Designing a minibinder for an OmpA family protein

A tyrosine stands on one helix of the target, an OmpA family protein from Betaproteobacteria, offering both an aromatic face and a hydroxyl. Nearby lie hydrophobic side chains, an arginine and the edge of a strand. The starting binder, 89 residues long, lays its own strands across this site.

Target: MTPGDEIRGVASASPSPSNDLADKVKGLNLEVVIAVGHTDSVGSDAYNEKLSVKRSEAVKAYLADKGIDASKIYTEGKGEKQPVADNKSADGRAQNRRVEIEVVGTRAK

Starting binder: SDDDDKYVRFNLKIKIPDPNAIPMVFLRTGVNAEVKKKGDRFVGRILKKNLPKEFKEKGKRVPVFVLFEQDGKLLANEVFFKRKKDDDD

Predicted starting complex, target first:
């Protein structure tokens, strides 16, 4: 079964979000963010290269909307060439459909 | 509740290294899902009006990113949910 079955009927008050990510970037002098997109092995190499770039660009757009300077966010797509899990299993393919994000910075003075 | 018709809802069964963290979940367009923890899973919802045009059709698979921290890096997995045919526009 794939993750993420739809469930109806739960109204939620917005809970206090985790403060963990905001705390980690607080006080950083941010130098660069690198977003590298990846795919599973389904589809052609050319298709997956384009898809991996689209994934990293979507993540860049999200981070920029959250206040990270877009000029410091670099994107790259690796297509299907760097799997982290077995492409012969559905679970492995799900793990390969990813963007890896590295945040590089120093403590602000 | 009467606001059920306004949202597309989904479950995430993901293991996050920090058990107290709530992952950020968003569409390729940057639209956020509201997310909360329910036991060992996360439940998300997105306003139907905020779905991109290409995913408004019933039966379409809707891709979402699930963003969390692992080993000092941020990782965004893309998972897919299928809209049920009886969701209203």

Nothing here is measured: every structure and every effect on binding is a model's prediction. Each step edits the incumbent, the best binder so far, and is compared with it.

Q: Are D4G, F65R and E69S predicted to strengthen binding?

A: No, predicted binding gets much weaker, and the edits are dropped. The binder's F65 rests against target R55, A58 and V59, whereas its D4 and E69 hardly engage. The variant cannot be placed reliably. Arginine beside a target arginine and hydrophobic side chains is a plausible cause, though it is not tested alone.

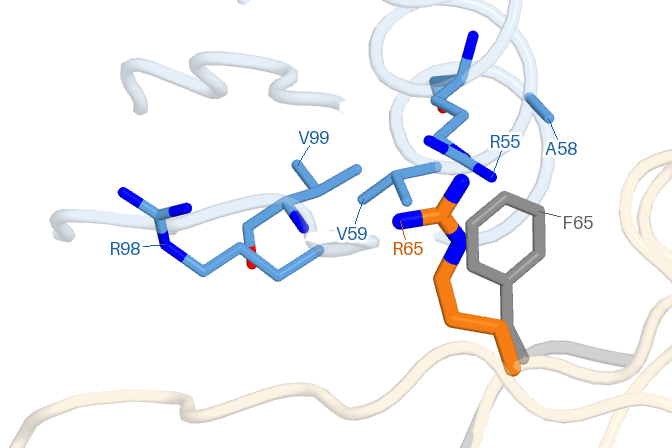
F65R near target R55, A58 and V59, overlaid on the earlier pose, with the old side chain gray, the new one orange and target residues blue. The close-ups each come from a single predicted structure, whose polar contacts are dashed; the discussion ignores those that don't recur across predictions.

Q: Does K73V make the modelled association less stable?

A: Yes, it becomes less stable, so lysine stays. Both side chains merely graze target I101. The binder shifts, and its N77 gains a hydrogen bond to the backbone of target Q95. These contacts do not explain the loss.

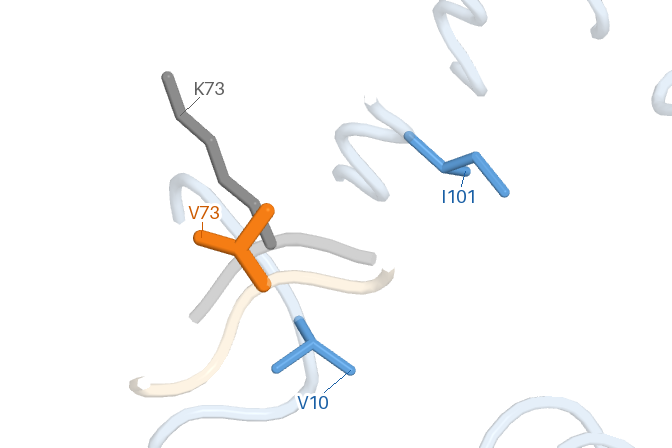
K73V with target V10 and I101.

Q: Tighter or looser predicted binding after D3R, F65Y and F80W?

A: Looser, and the incumbent stands. Binder D3 has no lasting contact, and F80 only brushes target R97. Tyrosine at 65 adds a hydroxyl that may suit the patch at target A58 and V59 poorly, but the variant's position is uncertain and the edits cannot be separated.

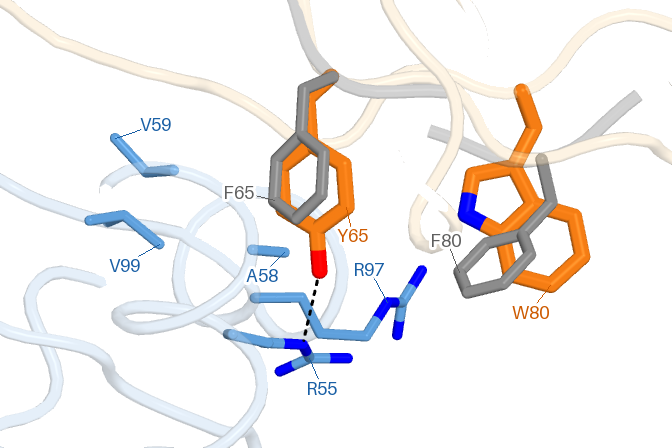
F65Y and F80W with target R55, A58, V59 and R97.

Q: Are L12H, R41E and K73P expected to disrupt the association?

A: Yes, severely, and none is kept. Binder L12 and R41 make no regular contact, while K73 lies lightly against target I101. No dependable complex emerges. Proline lacks a backbone NH and may distort the strand just before binder L74 pairs with target I101; the other edits could also harm the fold.

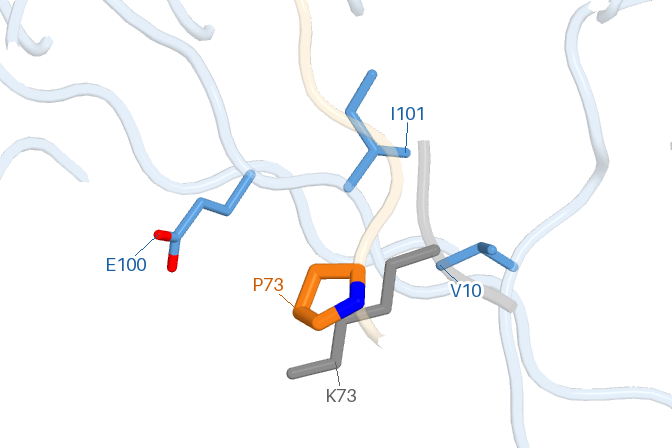
K73P with target V10, E100 and I101.

Q: Does N32M strengthen predicted binding?

A: No, it gets much weaker, and the edit is discarded. The binder's N32, in a loop, hydrogen-bonds to target Y62; with methionine, the binding arrangement becomes uncertain. The missing bond need not be the cause, since the longer side chain may simply fit badly.

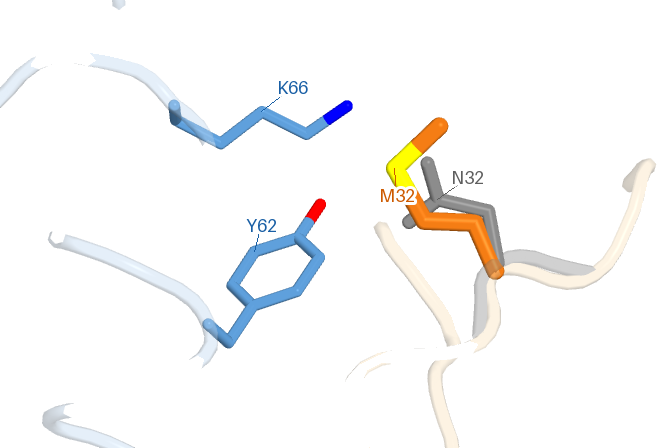
N32M near target Y62 and K66, overlaid on the earlier pose.

Q: Do R45N, L75F and F81W make the computed association less stable?

A: Yes, far less stable, so the starting design remains. Of these binder residues, only L75 holds a contact, lying against target R98 and E100. A rigid ring might crowd the paired strands there, but with no trustworthy pose and other edits present, that is conjecture.

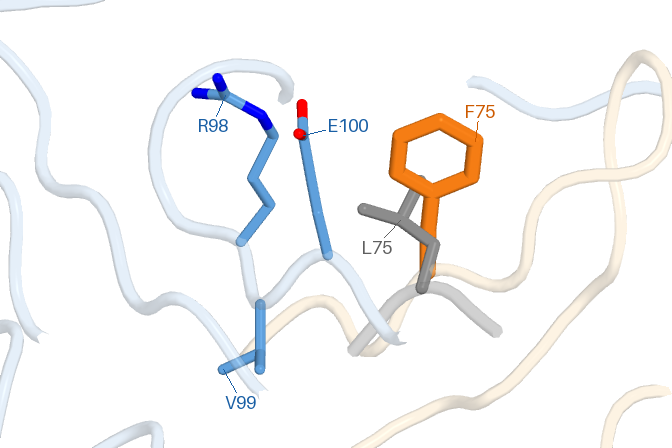
L75F with target R98, V99 and E100.

Q: Tighter or looser modelled binding after L75I?

A: Tighter, and this becomes the incumbent. The binder shifts, and isoleucine keeps the contact with target E100 while giving up R98. Side chains that branch next to the backbone favor strands, so isoleucine may steady the segment that pairs with the target.

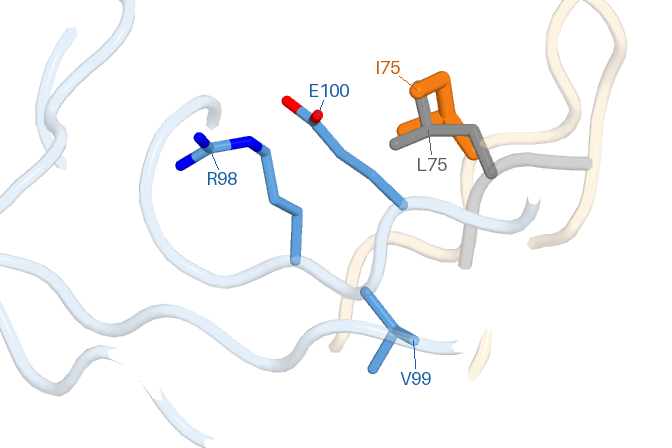
L75I with target R98, V99 and E100.

Q: Is G30P predicted to disrupt the association?

A: No, association is essentially unaffected, and the edit is not adopted. Glycine in this binder loop just reaches target Y62, whereas proline nestles against target A61, Y62 and D65. The broader contact brings no evident gain by itself.

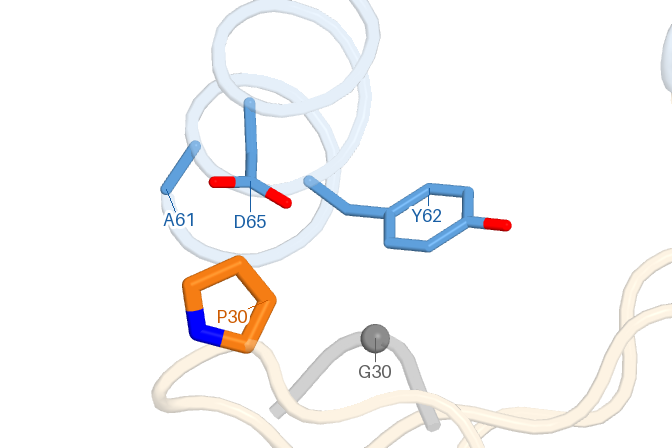
G30P with target A61, Y62 and D65.

Q: Are M24T, G30P and N32A expected to strengthen binding?

A: Yes, they strengthen it, and all are carried forward. Binder position 24 trades target L21 for Y62, P30 meets target A61, Y62 and D65, and A32 gives up the hydrogen bond to Y62. The binder shifts, bringing its F26 onto target V59. Since G30P alone is neutral, the gain seems to need at least one other edit; smaller side chains may let the binder settle around the tyrosine.

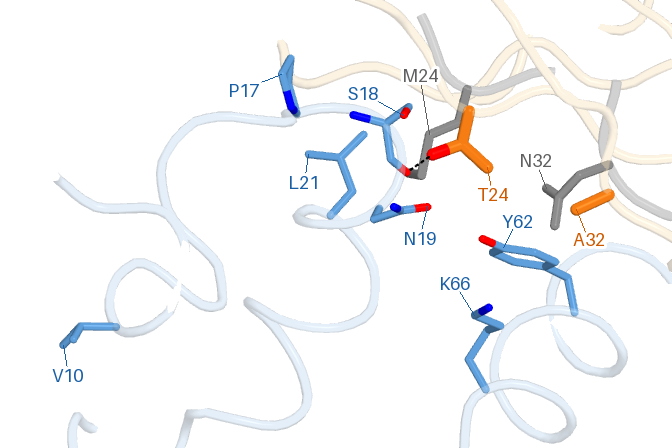
M24T and N32A with target residues including N19, L21 and Y62.

Q: Do R28Q, E69D and A76G make the predicted association less stable?

A: Yes, much less stable, and they are dropped. Binder R28 touches target A58 despite the like charge of nearby K54, binder E69 forms a salt bridge with target K24, and binder A76 pairs backbones with target V99. The variant has no clear placement. Flexible glycine may loosen the strand pairing, or shorter aspartate may miss the lysine.

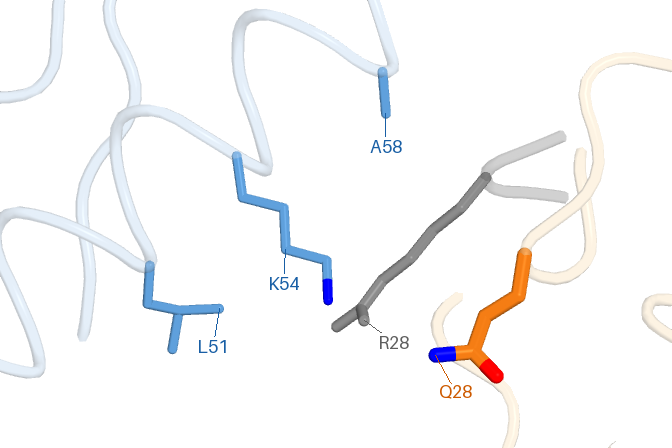
R28Q near target L51, K54 and A58, overlaid on the earlier pose.

Q: Tighter or looser computed binding after A21L, I75A and E78K?

A: Far looser, so the incumbent holds. Binder A21 has no stable contact, but I75 leans on target E100 and E78 forms a salt bridge with target R55. Alanine removes most of a packing side chain, and lysine turns attraction into likely repulsion. Either could explain why no convincing complex appears.

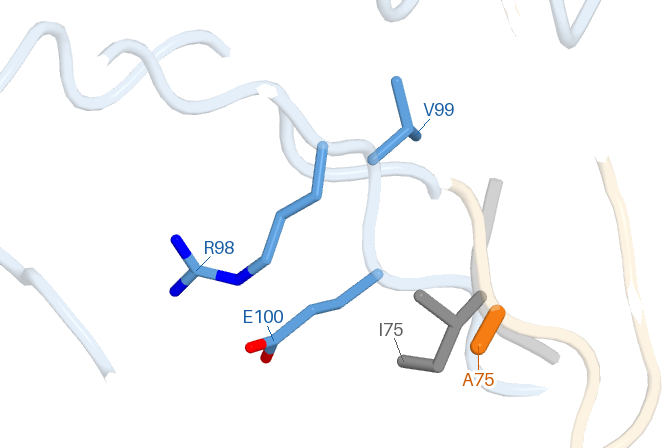
I75A near target R98, V99 and E100, overlaid on the earlier pose.

Q: Does L67I disrupt the modelled association?

A: Yes, badly, and leucine is retained. Isoleucine still meets target L21 and adds I101, but the binder moves. Its T24 gains a hydrogen bond to the target L21 backbone and its F26 reaches target A58, while its F65 leaves target V59 and its E78 stops packing against target R55. The changed branching may lever the binder out of a better fit.

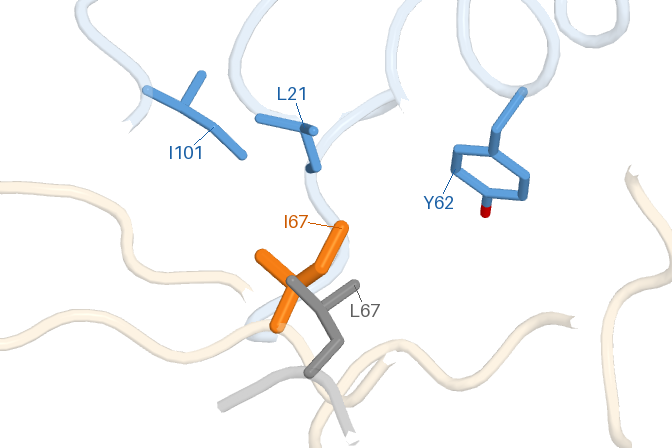
L67I with target L21, Y62 and I101.

Q: Is F26L predicted to strengthen binding?

A: No, binding gets much weaker, and the edit is rejected. The binder's F26 sits against target V59 and Y62; with leucine, the pose is unresolved. Hydrophobic character alone seems insufficient, perhaps because the patch needs the reach and flat face of a ring.

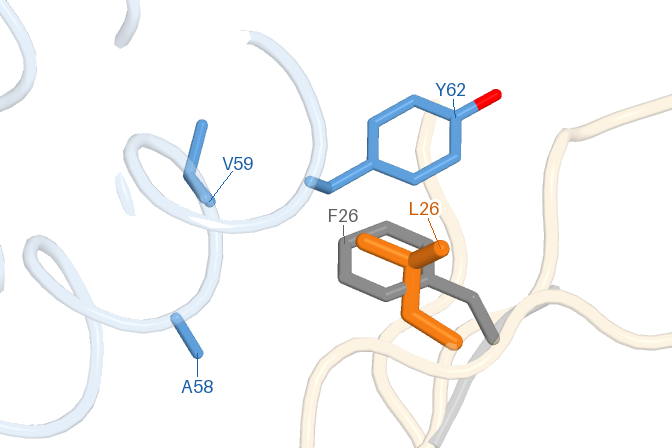
F26L with target A58, V59 and Y62.

Q: Do K36R, K48L and N77Q make the computed association less stable?

A: No, it becomes more stable, giving a new incumbent. Binder positions 36 and 48 have no persistent contact before or after. N77 hydrogen-bonds to the backbone of target Q95 and R97; the longer Q77 instead bonds to the backbone of target A94 and rests against that residue. The binder loses the E69 salt bridge to target K24 and the packing of E78 against target R55. Glutamine's reach may help, but its effect is not isolated.

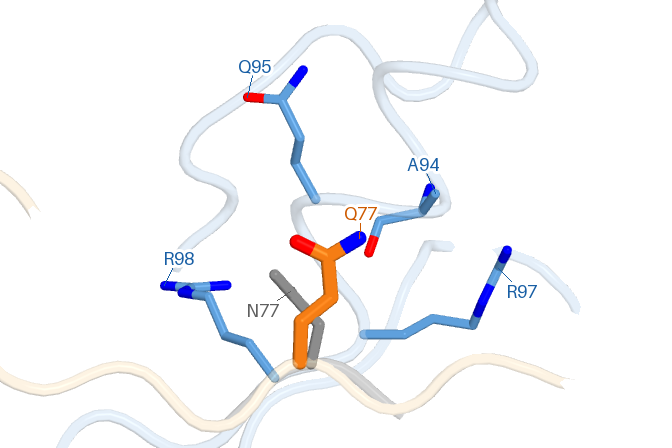
N77Q with target A94, Q95, R97 and R98.

Q: Tighter or looser predicted binding after T24A, F65V and E78A?

A: Much looser, and none is kept. Binder T24 touches target Y62 and hydrogen-bonds to the backbone of target N19, while binder F65 covers target R55 and A58 and E78 forms a salt bridge with that arginine. Trimming these side chains leaves no credible pose, probably through lost packing and polar bonds, with each edit's share unknown.

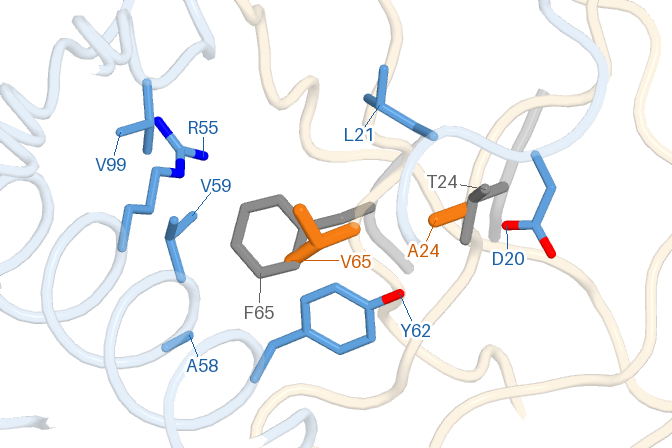
T24A and F65V with target residues including L21, R55, A58 and Y62.

Q: Are S1G, K56R and F68Y expected to disrupt the association?

A: No, it is about the same, and the incumbent stays. Binder positions 1 and 56 remain unengaged, Y68 newly skims target L21, and binder E78 packs against target R55 again. These changes seem too marginal to matter.

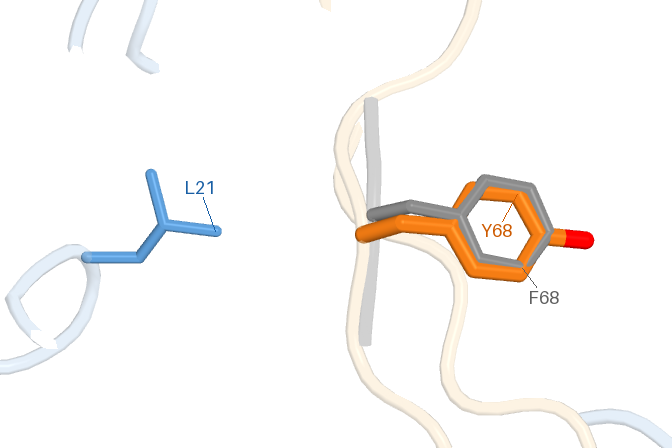
F68Y with target L21.

Q: Does E54K strengthen modelled binding?

A: No, binding stays about the same, and the edit is left out. This binder loop position has no consistent target contact with either charge, which may explain the tolerance. Binder E69 regains its salt bridge to target K24 and E78 its packing against target R55, without evident benefit.

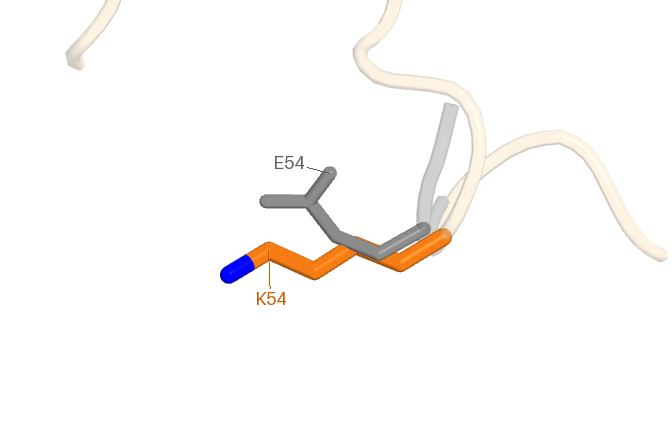
E54K, with no target residue close enough to be drawn.

The best design carries M24T, G30P, N32A, K36R, K48L, L75I and N77Q. It is predicted to bind far better than the start, with a confidently modelled interface.

Final binder: SDDDDKYVRFNLKIKIPDPNAIPTVFLRTPVAAEVRKKGDRFVGRILLKNLPKEFKEKGKRVPVFVLFEQDGKLIAQEVFFKRKKDDDD

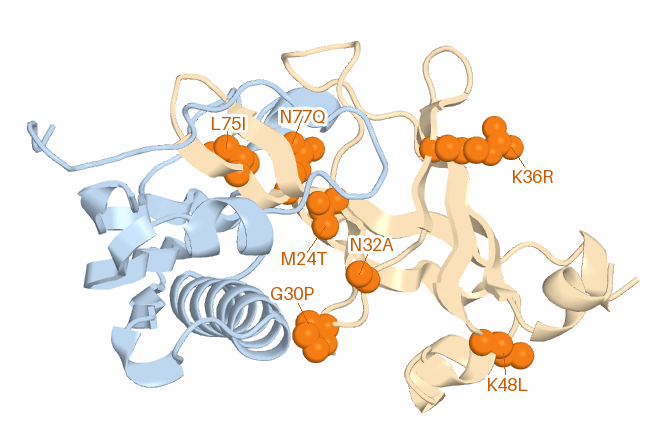
The final complex, with the target pale blue, the binder pale orange and side chains that differ from the start as orange spheres.

The predictions favor a binder strand that pairs with the target's strand edge: L74 with target I101, A76 with V99 and E78 with R97. Along it, they favor isoleucine at 75 against target E100, lysine at 73 for a salt bridge to that glutamate, and an acid at 78 facing target R55. Glutamine at 77, reaching target A94, belongs to a successful group of edits.

Against the helices, they favor phenylalanine at binder 26 for target V59 and Y62, and leucine at 67 for target L21. Phenylalanine at 65 covers target R55 and A58, though it is only ever changed alongside other residues. Around target Y62, compact T24, P30 and A32 do well together.

The predictions disfavor the single edits F26L, N32M, L67I and K73V. With less certainty, they also argue against proline or glycine in the pairing strand and new positive charge facing target R55.